Target, an OmpA family protein from Xanthomonadaceae (possibly a single domain of it): MQAGADSKATLYFEVGSAALPADFETALSGVYHRMQRDPALKARVSGFHDRSGDPAANAELAKQRASVVHDWLIAQGIAAERVSMDKPAETTGDGNANDARRVEVLVE

Starting design, a 92-residue minibinder: SEEEEEAERIMADFRKRARILAAPLTESILKRKGGRPLTREEFAEAMRSQLRRMRERYADINMPDLSPEVRRRLMREALEFIDEFVEELARQ

This is the structural model for those sequences.
Amino acid sequence: MQAGADSKATLYFEVGSAALPADFETALSGVYHRMQRDPALKARVSGFHDRSGDPAANAELAKQRASVVHDWLIAQGIAAERVSMDKPAETTGDGNANDARRVEVLVE
Amino acid sequence: SEEEEEAERIMADFRKRARILAAPLTESILKRKGGRPLTREEFAEAMRSQLRRMRERYADINMPDLSPEVRRRLMREALEFIDEFVEELARQ
Repeated sequence: MQAGADSKATLYFEVGSAALPADFETALSGVYHRMQRDPALKARVSGFHDRSGDPAANAELAKQRASVVHDWLIAQGIAAERVSMDKPAETTGDGNANDARRVEVLVE
Repeated sequence: SEEEEEAERIMADFRKRARILAAPLTESILKRKGGRPLTREEFAEAMRSQLRRMRERYADINMPDLSPEVRRRLMREALEFIDEFVEELARQ
């Protein structure tokens, strides 16, 4: 059983940008449809950034990225109280900078 | 009627949500073409495509209980709004 396919989505962003990536609709498709089918589910949107550069500027950019994803979900008709944003987080992982610049959407 | 009042609320909400997305979608569209400038026509088509897909998703959540006649009318009105709104955005 492949857990999490419809319960988590990840979007990767270009350096310095909060623009939705080209694949954003595909990446969000599973989460969107699961939330559309089950009105009781909620989504938590988290922005991440790498450790390079100015921490305050990185945190603000991660917040902007998360905000765009949050706004997109709500604009598709999902009630605003069902979508929350976490504080921006620094990545904890293998240190690959491309993987750090992301937004995660967790359905719970 | 109650259904017509609900239809009016739905259209107002759809327009509001489309306006919220205009800036982030504009940024996304312009960024994807990074290596060359977009024509007004290319921008308009990309934005129209995004908003038309949004219209379909929005309807799936918010219009399931509407009569087919009212739903068809709202879907047409949403398209008309999108066309006007995209032309306005493309002039900028």

Two binder helices lay against the target's helices and adjoining loops. Helix 1 met target A19, L20 and the helical face from V68 to A75, while helix 2 covered target F24, E25, Y32, Q36 and the stretch from W72 to I78. All structures and outcomes here were computed, and experiments might find otherwise. Each mutant was made from, and compared with, the running best, initially the starting design.

S49->R + M54->S was expected to hurt. Neither residue at binder position 49 engaged the target steadily. Further along helix 2, M54 had rested against target A75 and Q76, whereas serine hydrogen-bonded to Q76, perhaps a poor exchange for nonpolar packing.

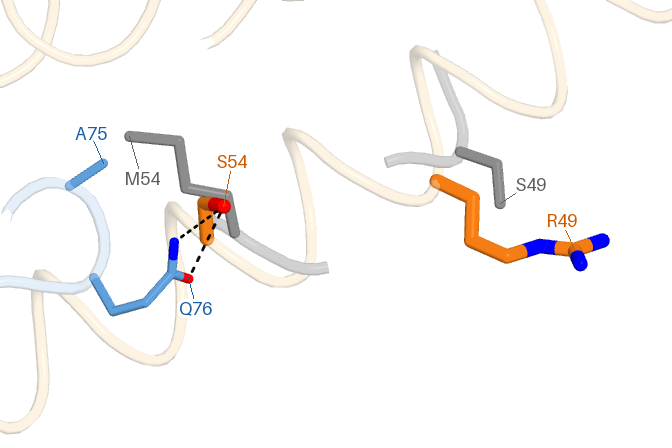
M54->S and S49->R with target A75 and Q76, showing old side chains in gray, new ones in orange and target residues in blue. Here and below, any dashes link polar atoms that lie close in one sampled model; only those that persist from model to model count as bonds in the text.

Q50->Y + I61->R was expected to hurt badly, and the mutant could not be placed reliably. Binder Q50 had touched target F24 and hydrogen-bonded to E25, while I61 had nestled among target Y32, Q36, G77 and I78. A long, charged arginine may fit that niche poorly, although either swap could have been responsible.

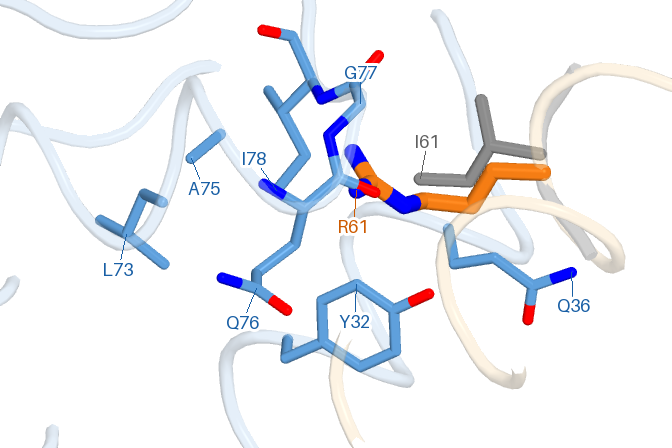
I61->R, laid onto the earlier pose, among target Y32, Q36, G77 and I78.

For R17->A + S28->T, both in helix 1, the expected harm was large. Binder R17 had lain across target I74 and A75 and hydrogen-bonded to the I74 backbone, and S28 had bonded to the backbone of target L20. No dependable binding mode emerged, possibly because alanine has neither arginine's reach nor its side-chain donors.

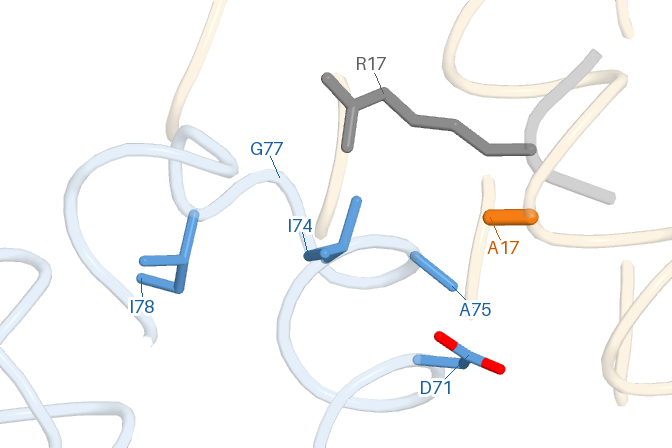
R17->A beside target I74, A75 and I78.

S28->T + N62->R was expected to help, and this mutant became the running best. Threonine retained a hydroxyl, along with serine's packing and hydrogen bond to the backbone of target L20. Binder position 62 only grazed target G77 before and after, and M54 lost touch with target Q76, so these contacts did not explain the gain. The tolerance of T28 did suggest that R17->A had caused the preceding setback.

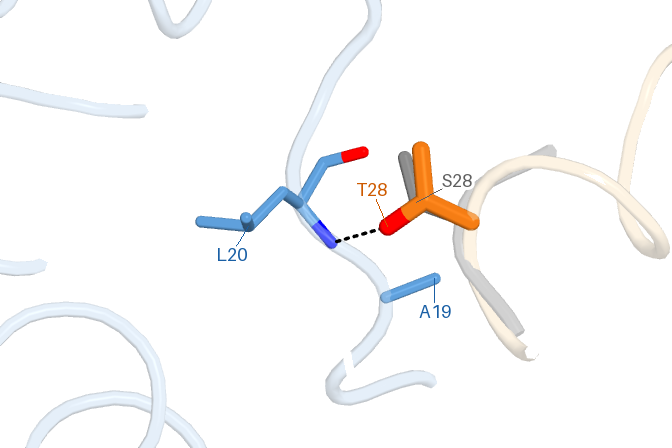
S28->T beside target A19 and L20.

With T28 and R62 carried forward, R17->E + M54->I was expected to hurt severely, leaving the binder's position uncertain. In the running best, R17 bonded to the backbone of target I74 and I78, and M54 sat against target A75. Glutamate cannot donate hydrogen bonds to backbone carbonyls, a plausible cause, though the branched isoleucine may have contributed.

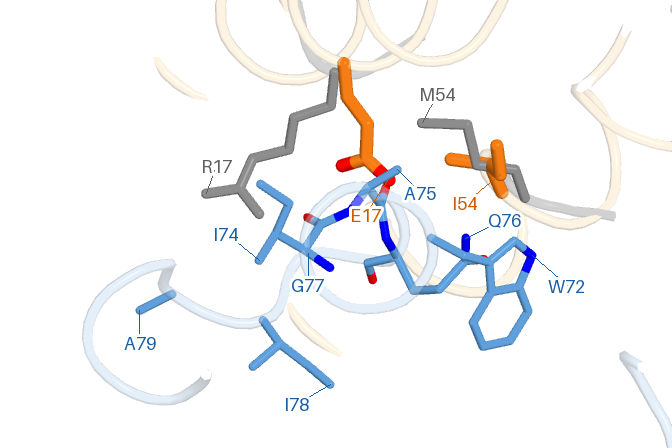
R17->E and M54->I, laid onto the earlier pose, near target I74, A75 and I78.

R17->M + L21->R was expected to do great harm, and no trustworthy complex was obtained. Methionine could not supply R17's hydrogen bonds. Binder L21 had covered target W72 and A75, so arginine there would probably bring a charge onto a nonpolar patch.

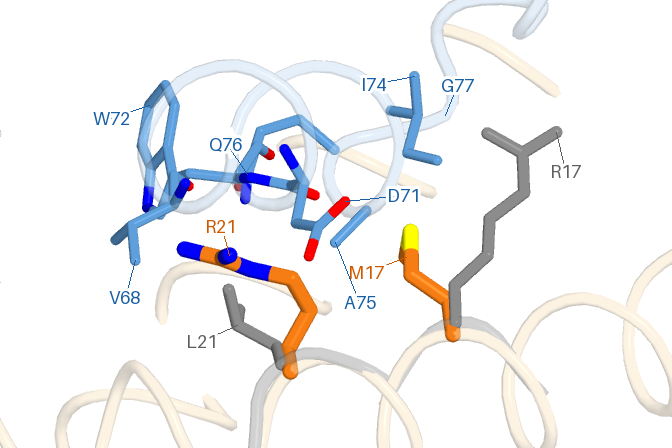
L21->R and R17->M, laid onto the earlier pose, facing target W72, I74 and A75.

The pair K31->E + Y58->F was expected to hurt, and the binder docked differently. Binder K31 had leaned on target A19, whereas E31 lay against target E25, where like charges may have repelled. Binder Y58 had covered target Q76 and G77, but phenylalanine found no lasting partner.

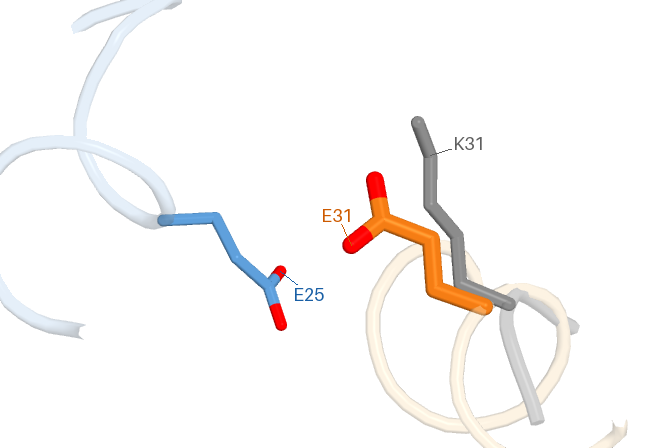
K31->E near target E25, with the old binder laid onto the new pose.

M54->F + I61->N was expected to make little difference and was not kept. In an altered pose, F54 spread over target D71, I74 and A75, where methionine had met only A75. N61 left isoleucine's niche for target A80. Broader packing at one position may have offset the loss at the other.

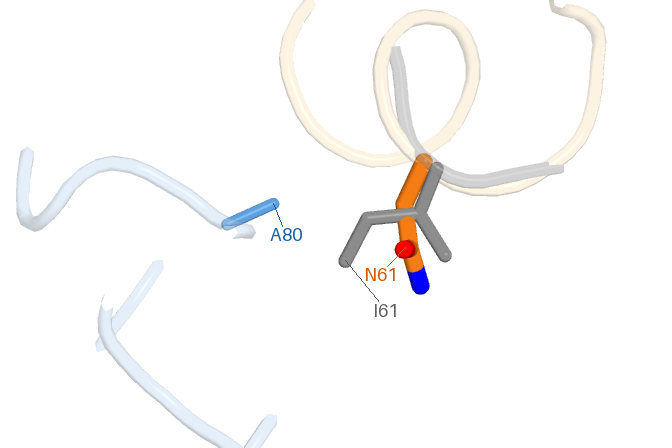
I61->N near target A80, with the old binder laid onto the new pose.

Together, R53->Y + Y58->H were expected to hurt greatly. Binder R53's salt bridge to target E25 disappeared, and in a rearranged complex Y53 lay on target I74, A75 and G77. H58 had no stable contact to replace tyrosine's hold on target Q76 and G77. Either loss could have dislodged helix 2.

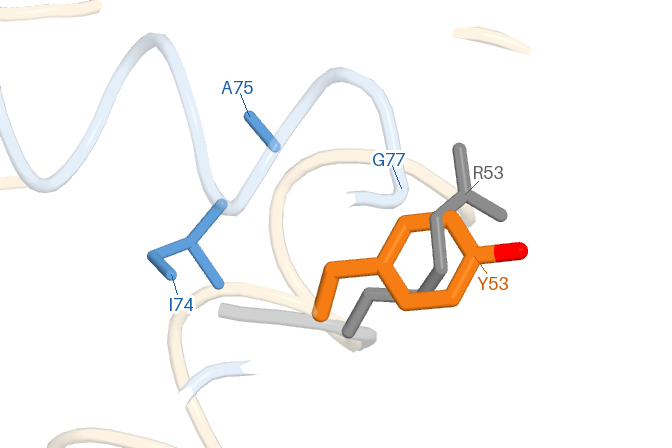
R53->Y near target I74, A75 and G77, with the old binder laid onto the new pose.

Severe harm was expected from R17->G + I61->R, for which no convincing pose was found. Glycine removed the side chain that bonded to target I74 and I78, and it tends to destabilize helices. Arginine again replaced the compact isoleucine beside target Y32, so both helices may have lost an anchor.

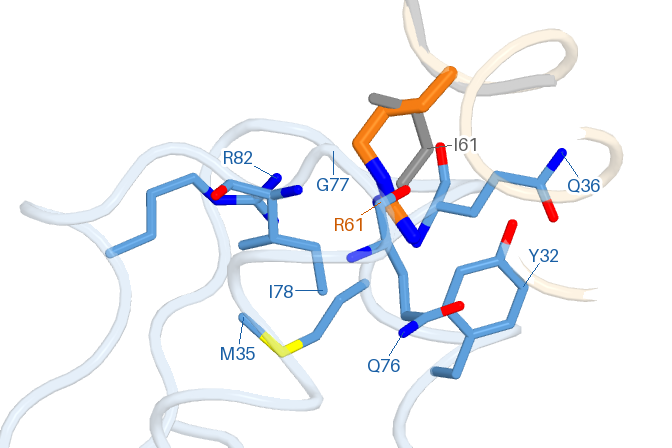
I61->R, laid onto the earlier pose, near target Y32, M35, Q36, I78 and R82.

L21->W + E27->T was expected to hurt markedly, with the docking left unresolved. Tryptophan is hydrophobic but may have been too bulky for leucine's place against target W72 and A75. Binder E27 had reached target A19, which the shorter threonine might not do.

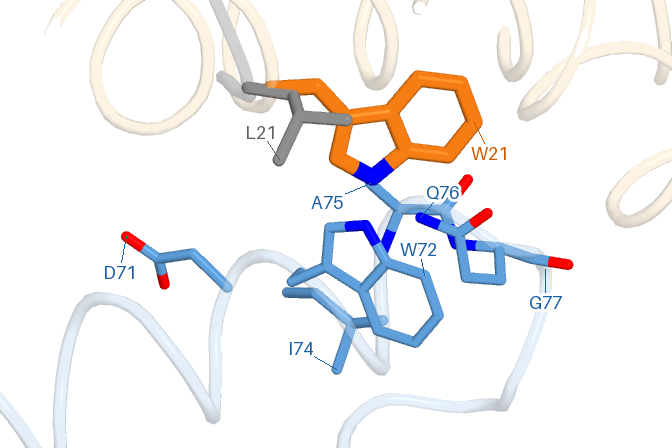
L21->W, laid onto the earlier pose, beside target D71, W72 and A75.

The mutant E27->Y + M54->L was expected to hurt binding. The binder settled into another pose, with position 27 moving from target A19 to F24 and E25, and position 54 adding target D71 and I74 to its contact with A75. This wider packing offered no clear reason for the decline.

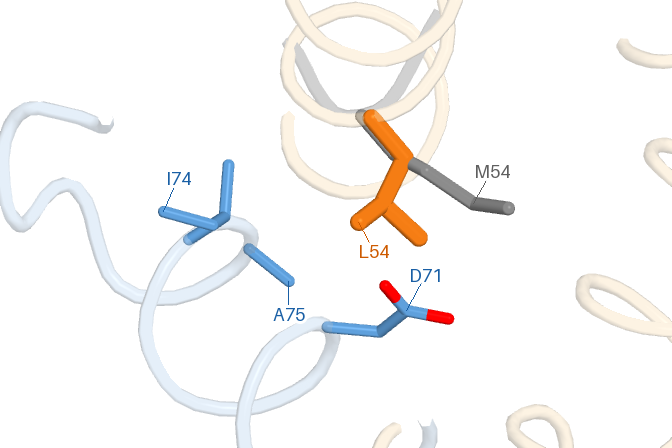
M54->L near target D71, I74 and A75, with the old binder laid onto the new pose.

R57->Q + R62->L was expected to hurt heavily and gave no reliable arrangement. Binder R57 had formed a salt bridge with target E25, hydrogen-bonded to Q76 and lain against Y32, W72 and Q76, with its own backbone bonded to Y32. Because binder R62 had merely brushed target G77, the shorter, neutral glutamine at 57 seemed the likelier cause.

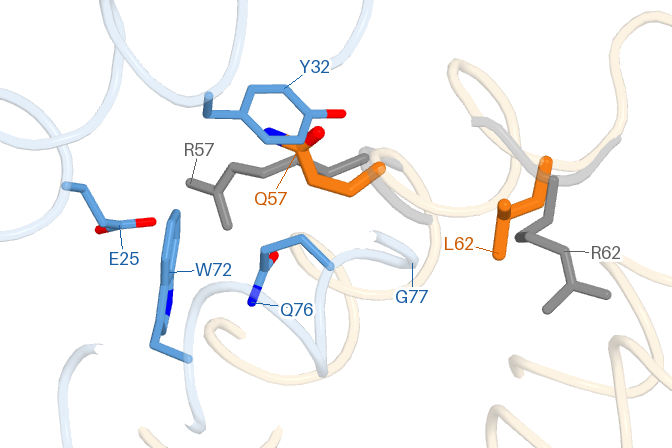
R57->Q and R62->L, laid onto the earlier pose, with target E25, Y32, W72, Q76 and G77.

With L21->F + E27->M, the expected damage was large. F21 kept leucine's contact with target W72 but met V68 and D71 instead of A75, and M27 no longer held target A19. The binder slid, separating R17 from target A75 and Q50 from target F24, and breaking T28's hydrogen bond to target L20. As with tryptophan, a ring at 21 may have been too large.

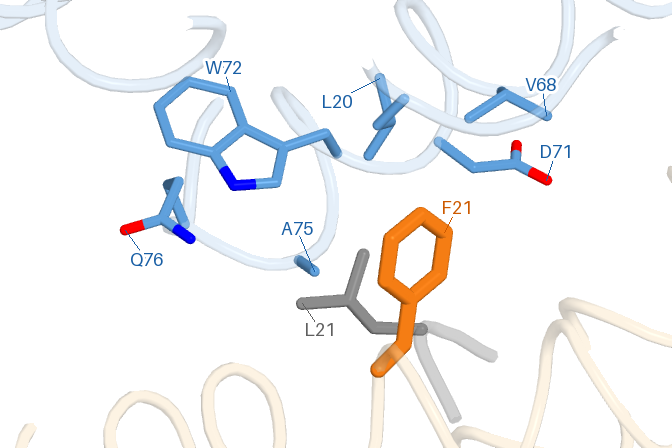
L21->F among target V68, D71, W72 and A75.

Q50->D + R53->H was expected to hurt sharply, and its placement was doubtful. Both original residues had engaged target E25, Q50 by a hydrogen bond and R53 by a salt bridge. Aspartate would set a negative charge near that carboxylate, and the short, mostly neutral histidine would probably replace arginine poorly.

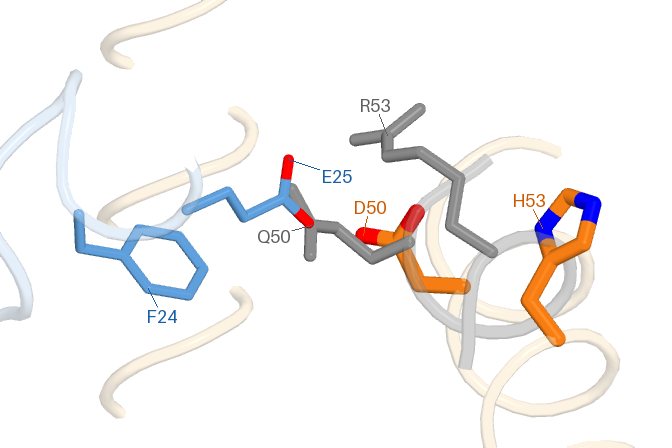
Q50->D and R53->H with target F24 and E25.

T28->Y + K31->Q was expected to help, and both swaps entered the running best. Threonine had contacted only target L20, whereas tyrosine stretched along L20, P21, A22 and F24, with a hydrogen bond to the backbone of A22 instead of L20. Q31 only skimmed target S17, A19 and L20, where lysine had rested on A19, and binder Q50 parted from target F24. The ring's coverage of the loop plausibly drove the gain, though neither swap was tested alone.

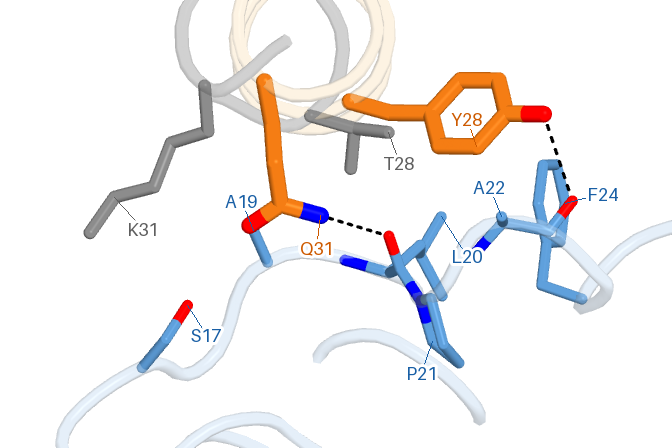
T28->Y and K31->Q along target S17, A19, L20, P21, A22 and F24.

The best design overall carried S28->Y + K31->Q + N62->R and was predicted to be far better than the start: SEEEEEAERIMADFRKRARILAAPLTEYILQRKGGRPLTREEFAEAMRSQLRRMRERYADIRMPDLSPEVRRRLMREALEFIDEFVEELARQ

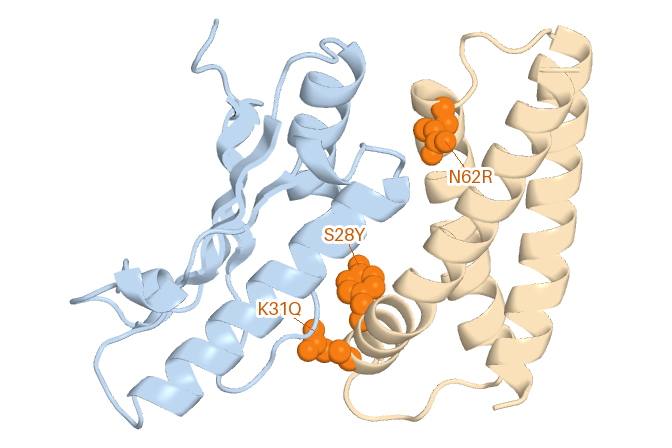
The final complex, with the target pale blue, the binder pale orange and side chains that differ from the start as orange spheres.

On binder helix 1, the predictions favored arginine at 17 to reach the backbone of target I74 and I78, leucine at 21 against target W72 and A75, and tyrosine at 28 along target L20 to F24, accompanied by glutamine at 31. On helix 2, they favored a neutral hydrogen-bond donor at 50 and arginines at 53 and 57 around target E25, tyrosine at 58 over target Q76 and G77, and a compact nonpolar residue at 61 beside target Y32. No mutant that replaced binder E27 or M54 improved the design, and R62 ended up against target G77, its own contribution uncertain.

Because swaps came in pairs, these preferences remained inferences. The predictions disfavored mutants that removed binder R17 or R57, put a charge or a bulky ring at 21, put arginine at 61, or brought acidic side chains near target E25. Both improvements preserved the main polar contacts with target E25 and I74, and no mutant that moved the binder into a different pose came out ahead.